# Refining a minibinder against a RinA family phage transcriptional regulator

Target, a RinA family regulator from Oscillospiraceae: MRQKDCQEVEKLNWKKEAENDLRCYMKRKASLNNLRDQILTLRLEQESIKACTADSDPVKGGGSKTEDRWIDNIVKTKRLSLAYSATRRIVALIEKGLDGITEVQKDFLTEFYIDRHDGHVERLMEKYHIETSQVYRIKDEALYYFTVTMYGIMEC

Starting minibinder, 64 residues: NPAREELMRFFELADAILERWKRGEISAEEARAEMREVVEEAGEYREDVEMYASINEELIEILQ

In silico complex, binder last:
């Protein structure tokens, strides 16, 4: 797995990866909020479990249902926190790429990828008073500049 | 994975602050200030530690 092989794979996939990142952007952002809410819920459950087991039960011999809930909660909390970290890094890269292009370019990428609905080309033609070929040219330029900014490896 | 272990270490620091508040050793205001310090020391993990610290601060608000 040499540097040469990695570069060839990267060339073939840059555009497709950028398009996929833009298509998944809103889902990933929603996932961050959902992960945070789940972590908070699990942390509140930890407090409830602690309150229920504080010196109140003379039960001997671990392996109780409460101990199993406690262990499951700890494992899930750690797993979700790591998933949050991984997802956050991807979202931050996408936002960096979007911050590096113009508001017009961002509008094109939003219509084509982030929040795509039927009629997006016609809406852009009417909004900017341009023809179909110009719509695709501007979208391709926006995607290019987004890719350069997001990956930071083709600084202009 | 050393990077995951380092991240978890910062989470444990934030949890230790929460536990000191629960024991009455520090005020809610002091706990929030200490959470900010942990975030500032997190370096490359800042955003992740900020999220986790914000969870602990919210727990303080709910539980006080």
């Amino acid at each position: 797995m040499r540097q040469k092989d990695c570069q060839e794979v990267e060339k073939l996939n840059w555009k497709k990866e950028a398009e996929n990142d833009l298509r998944c952007y809103m889902k990933r952002k929603a996932s961050l909020n959902n992960l945070r809410d789940q972590i908070l819920t699990l942390r509140l459950e930890q407090e409830s479990i602690k309150a229920c087991t504080a010196d109140s039960d003379p039960v001997k011999g671990g392996g109780s249902k409460t101990e199993d809930r406690w262990i499951d909660n700890i494992v899930k909390t750690k797993r979700l926190s790591l998933a949050y970290s991984a997802t956050r890094r991807i979202v931050a890269l996408i936002e960096k790429g979007l911050d590096g292009i113009t508001e017009v370019q961002k509008d094109f990428l939003t219509e084509f990828y982030i929040d795509r609905h039927d009629g997006h080309v016609e809406r852009l033609m009417e909004k900017y008073h341009i023809e179909t070929s110009q719509v695709y040219r501007i979208k391709d330029e926006a995607l290019y500049y987004f890719t350069v900014t997001m990956y930071g490896i083709m600084e202009c | 994975n050393p990077a995951r272990e380092e991240l978890m270490r910062f989470f444990e620091l934030a949890d230790a602050i929460l536990e000191r508040w629960k024991r009455g050793e520090i005020s809610a205001e002091e706990a929030r200030a200490e959470m900010r310090e942990v975030v500032e020391e997190a370096g490359e993990y800042r955003e992740d530690v900020e999220m986790y610290a914000s969870i602990n601060e919210e727990l303080i608000e709910i539980l006080q």

The site lay on target helices, where hydrophobic Ile39, Leu40, Leu44 and Leu82 sat among basic residues, including Arg36, Arg43, Arg88 and Arg89. The binder faced this surface with helices 1 and 3. All structures and binding effects were computed, and none was measured experimentally. Each variant was made from the incumbent, the best design so far, and compared with it.

## Helix 3 and the start of helix 1

The first variant, S54D/L59W, changed helix 3, where Ser54 had hydrogen bonded to target Arg36 and Leu59 had rested against target Leu40, Arg43 and Leu44. The pair was predicted to weaken binding greatly and was dropped. No reliable pose emerged. Tryptophan may have been too bulky for the leucine's place, but its effect could not be separated from the aspartate's.

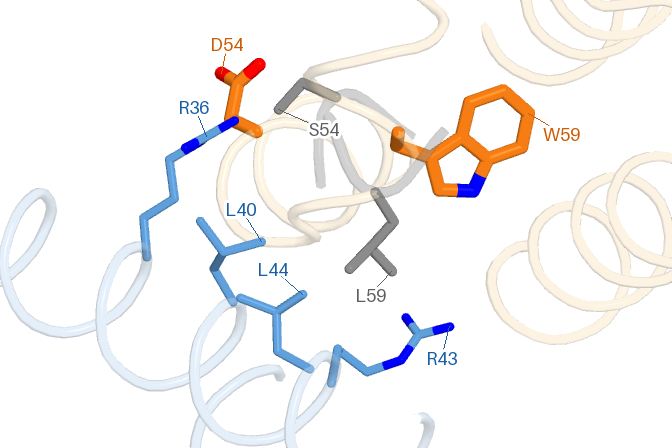
S54D/L59W laid onto the incumbent's pose, with old side chains gray, new ones orange, and target Arg36, Leu40, Arg43 and Leu44 blue. The close-ups each come from a single predicted structure, whose polar contacts are dashed; a bond that most other predictions lack is treated as absent in the text.

R4L/E58R replaced Arg4 of helix 1, which touched target Leu82, and Glu58 of helix 3, which formed a salt bridge with target Arg36 and touched Leu40. It was expected to hurt badly, so the starting design stayed. Both new residues kept the leucine contacts, and binder Lys22 gained packing against target Glu47, but the bridge to Arg36 vanished. Putting a positive charge beside that arginine was a likely cost.

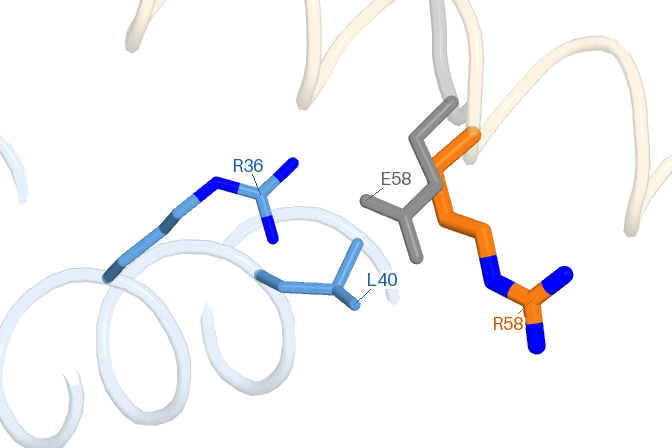
E58R beside target Arg36 and Leu40.

In D48F/L63A, helix 3 gave up Asp48, which hydrogen bonded to target Ser85 and paired with Arg89, and Leu63, which touched target Glu47. Predicted binding fell steeply, and the variant was discarded. It could not be placed with confidence. Phenylalanine cannot supply aspartate's polar bonds and alanine offers little packing surface, so either edit could have been responsible.

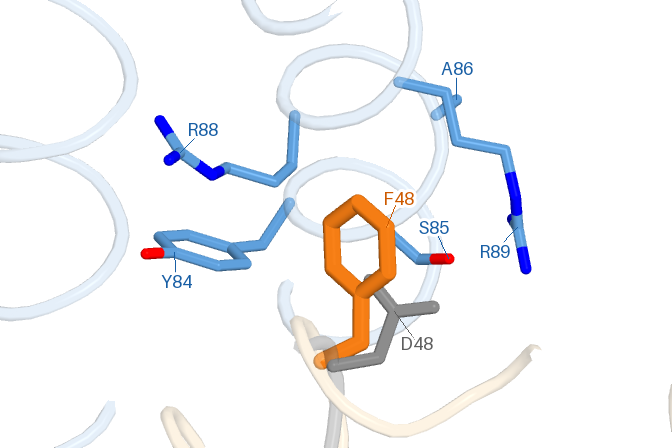
D48F laid onto the incumbent's pose near target Ser85, Arg88 and Arg89.

M8L/I55V altered Met8 of helix 1, which lay against target Lys78 and Leu82, and Ile55 of helix 3, which met target Arg36, Ile39 and Leu40. The variant was predicted to strengthen binding and became the incumbent. Leu8 retained only the Lys78 contact, Val55 kept the isoleucine's partners, and binder Ser54 gained a backbone hydrogen bond with target Arg36. The smaller valine may have let helix 3 settle closer, although neither edit was tested alone.

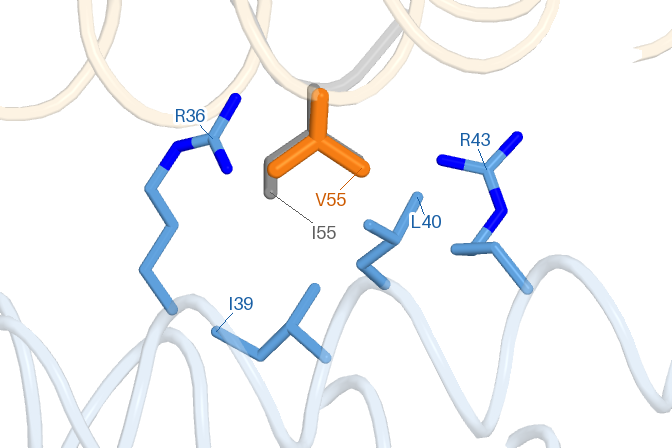
I55V among target Arg36, Ile39, Leu40 and Arg43.

## Polar contacts with the target's arginines

Y52K/E58Q exchanged two helix 3 residues: Tyr52, hydrogen bonded to target Arg43, and Glu58, the partner of target Arg36. A large loss of binding was predicted, and the incumbent stood. There was no dependable pose to inspect, but adding a positive charge and removing a negative one probably suited this basic surface poorly.

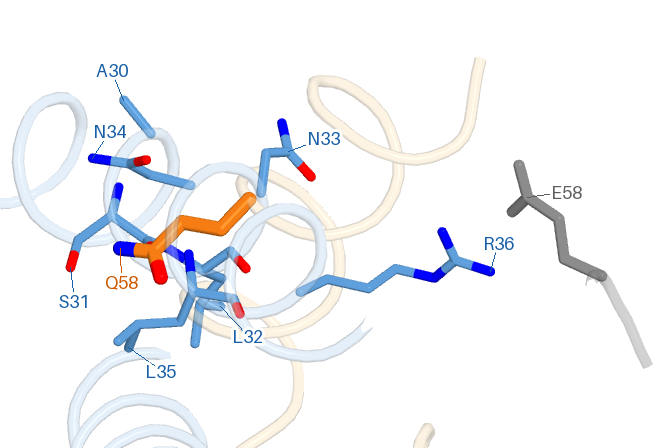
E58Q laid onto the incumbent's pose, with target residues Ala30 through Arg36.

K22R/E47V involved a salt bridge on each helix, from binder Lys22 to target Glu47 and from the binder's own Glu47 to target Arg88. These edits were expected to hurt severely and were not kept. Arg22 preserved its bridge and remained near the like charge of target Lys50. Val47 still touched Arg88 but could not pair with its charge, and the pose shifted. That lost bridge seemed the likelier cause.

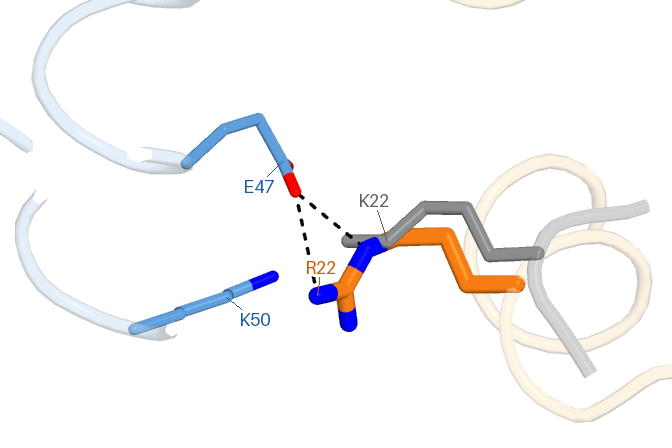
K22R with target Glu47 and Lys50.

L8G/Y52Q replaced binder Leu8, which touched target Lys78, and Tyr52, the partner of target Arg43. Binding was predicted to weaken sharply, and the variant was set aside. Its placement was uncertain. Glycine removes packing and tends to destabilize helices, while glutamine may not have reproduced the tyrosine's reach and shape.

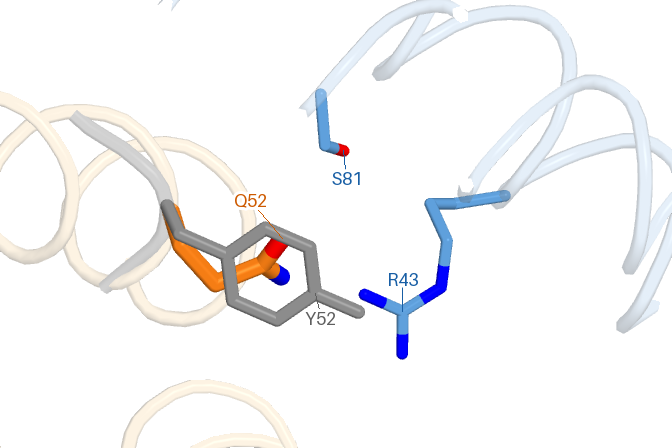
Y52Q laid onto the incumbent's pose near target Arg43 and Ser81.

## The face of helix 1 and the end of helix 3

The single edit F11M changed a helix 1 residue that sat against target Ser81. It was expected to help and was carried forward. Met11 kept that contact, and binder Tyr52 gained one with target Ile39. A flexible chain in place of a rigid ring may have let the neighboring helix fit better.

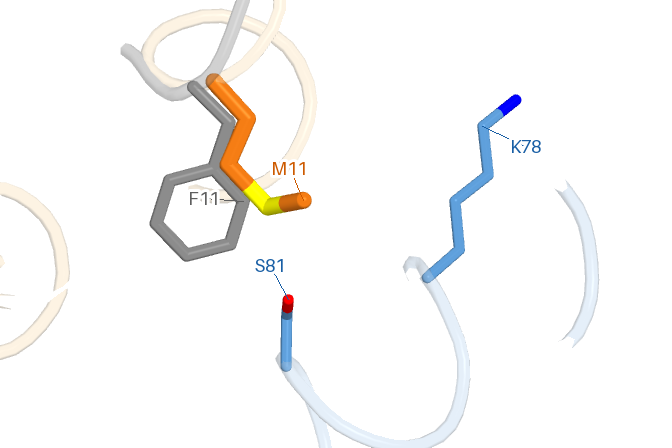
F11M near target Lys78 and Ser81.

R4D/L63Y edited opposite ends of the binder, where Arg4 touched target Leu82 and Leu63 touched target Glu47. Stronger binding was predicted, making this the incumbent. Asp4 still met Leu82, and Tyr63 reached target Leu44 as well as Glu47, although binder Leu59 lost contact with target Leu40. The gain could have come from the ring's broader coverage, from a charge better matched to the basic site, or from both.

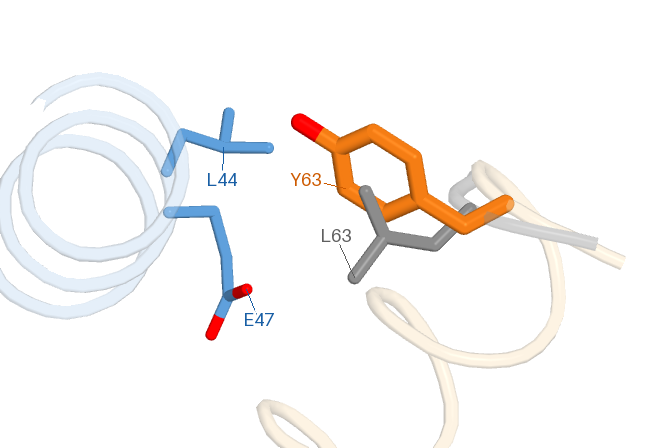
L63Y with target Leu44 and Glu47.

L18F enlarged a helix 1 residue that only grazed target Arg43. Predicted binding was essentially unchanged, and leucine was retained. Phe18 lay against target Glu47, binder Leu59 regained target Leu40, and binder Lys22 was no longer close to target Lys50. These seemingly favorable changes brought no clear benefit.

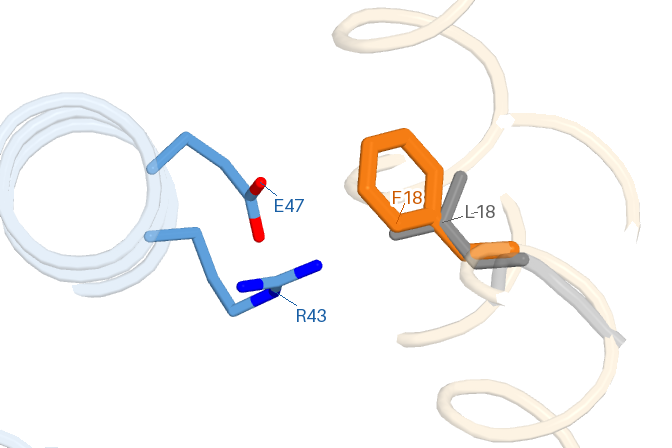
L18F near target Arg43 and Glu47.

E58W/Y63I replaced binder Glu58, which engaged target Arg36 and Leu40, and Tyr63, which spanned target Leu44 and Glu47. The combination was predicted to weaken binding and was rejected. Trp58 kept only Leu40, and Ile63 only Glu47. Binder Ser54 also lost its backbone hydrogen bond, and Val55 lost target Arg36 and Ile39, suggesting that helix 3 had loosened beyond the edited positions.

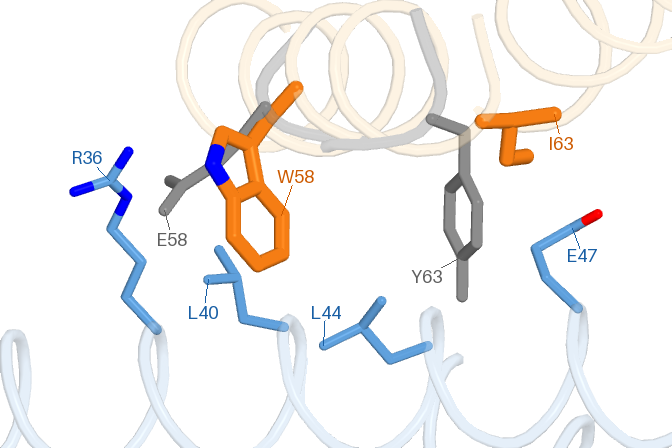
E58W/Y63I with target Arg36, Leu40, Leu44 and Glu47.

L7A shortened a helix 1 side chain that made only glancing contact with target Ser81, Leu82 and Ser85. This edit alone was expected to hurt greatly, so Leu7 stayed. Ala7 merely brushed Ser85, binder Asp48 lost a salt bridge to target Arg88, and binder Val55 lost contact with target Arg43. Leu7 probably supported the packing that positioned helix 3, a role its sparse target contacts would not reveal.

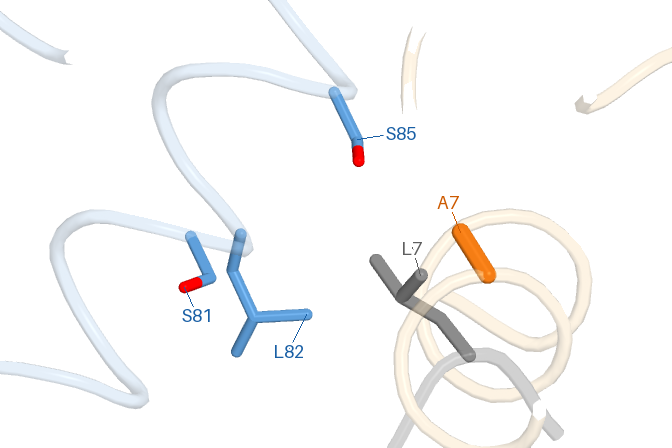
L7A near target Ser81, Leu82 and Ser85.

N56K/E58N changed the helix 3 residues that hydrogen bonded to target Arg43 and paired with target Arg36, respectively. Much weaker binding was predicted, and neither edit was adopted. No trustworthy pose was found. Lys56 may have repelled Arg43, while the shorter, neutral Asn58 could not have formed a salt bridge.

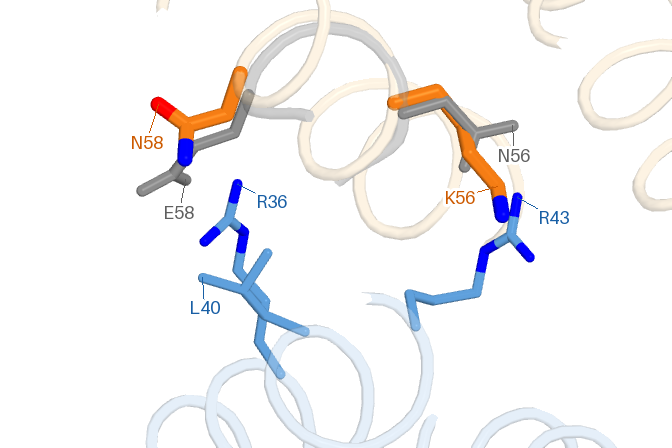
N56K/E58N laid onto the incumbent's pose beside target Arg36, Leu40 and Arg43.

## The rim of the interface

A3Y/L18F put aromatic rings on helix 1 at Ala3, which had no persistent target contact, and Leu18, which skimmed target Arg43. It was expected to make little difference, and the incumbent remained. Tyr3 reached target Arg89, Phe18 met target Glu47, and binder Leu59 again recovered target Leu40. The added contacts may have been too exposed to contribute much.

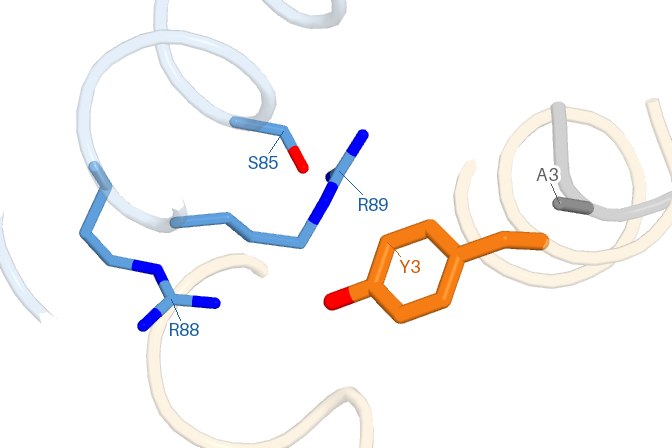
A3Y near target Ser85, Arg88 and Arg89.

E19M/E47L removed two binder acids. Glu19 of helix 1 had paired with target Lys50 while lying near target Glu47, and binder Glu47 had paired with target Arg88. The edits were expected to hurt and were dropped. Met19 scarcely reached Lys50, and Leu47 touched Arg88 without a salt bridge. The lost attractions apparently outweighed any relief of repulsion.

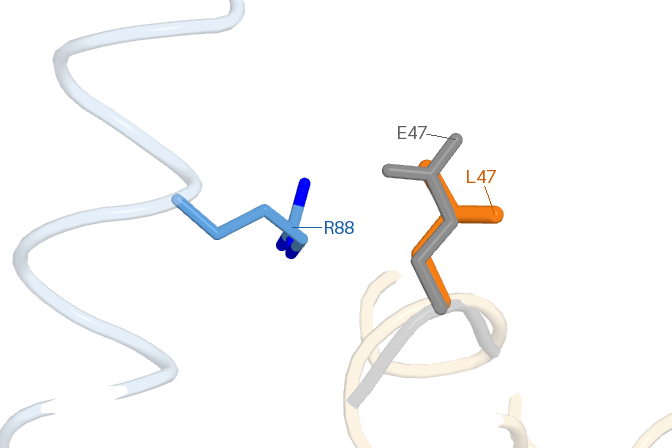
E47L beside target Arg88.

In A3Y/E5A, neither original helix 1 residue had a lasting contact with the target. Binding was predicted to stay about the same, so the incumbent was kept. Tyr3 again met target Arg89, while Ala5 made no steady contact. Binder Asp4 gained a bridge to Arg89 as binder Asp48 lost its own. Binder Lys22 gained packing on target Glu47, and binder Tyr52 lost target Ile39. These exchanges may have canceled out.

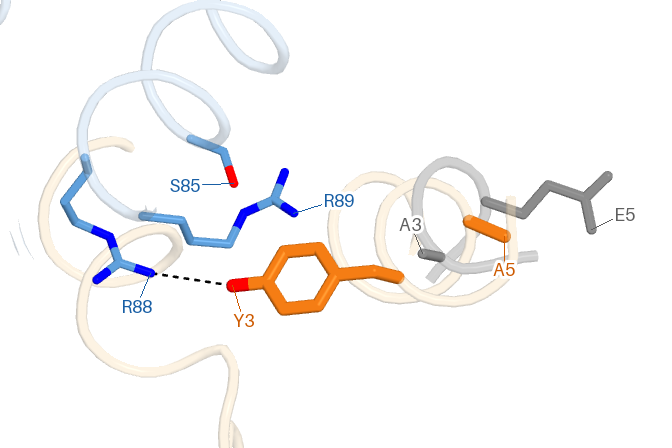
A3Y/E5A with target Ser85, Arg88 and Arg89.

## The interface as a whole

The best design carried R4D/M8L/F11M/I55V/L63Y. It was predicted to bind far better than the starting design, and its interface was modelled with confidence.

Final sequence: NPADEELLRFMELADAILERWKRGEISAEEARAEMREVVEEAGEYREDVEMYASVNEELIEIYQ

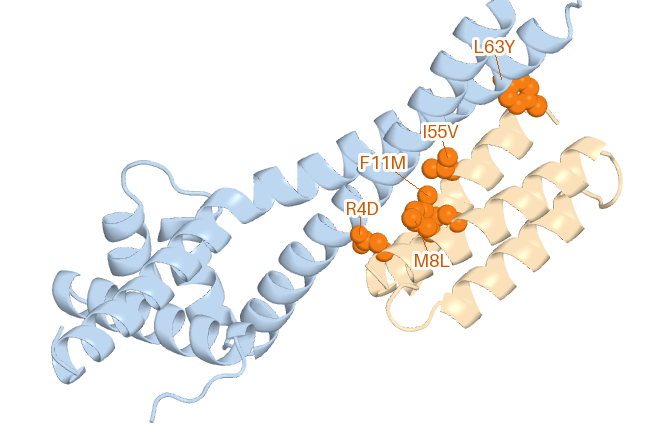
The final complex, with the target pale blue, the binder pale orange, and side chains that differ from the start as orange spheres.

The predictions favored a binder whose helix 3 answered the target's arginines with acids and hydrogen bonding groups: Glu58 and Ser54 for target Arg36, Tyr52 and Asn56 for target Arg43, and Glu47 and Asp48 for the target's Arg88 and Arg89 patch. These positions were edited only in double variants, so their individual importance remained an inference. On helix 1, the unedited Asp15 also paired with target Arg43.

Among these polar contacts, the favored binder placed moderately sized hydrophobic residues, Met51, Val55 and Leu59, over target Ile39, Leu40 and Leu44, with Tyr63 extending the coverage. Its helix 1 carried Asp4, leucines at 7 and 8, and a flexible Met11. Single edits directly supported the choices at 7 and 11.

The predictions argued against neutralizing the acids that faced target arginines, placing positive charges near target Arg36 or Arg43, and trimming binder Leu7 to alanine. Extra aromatic rings at binder positions 3 and 18 added contacts without a clear gain in predicted binding.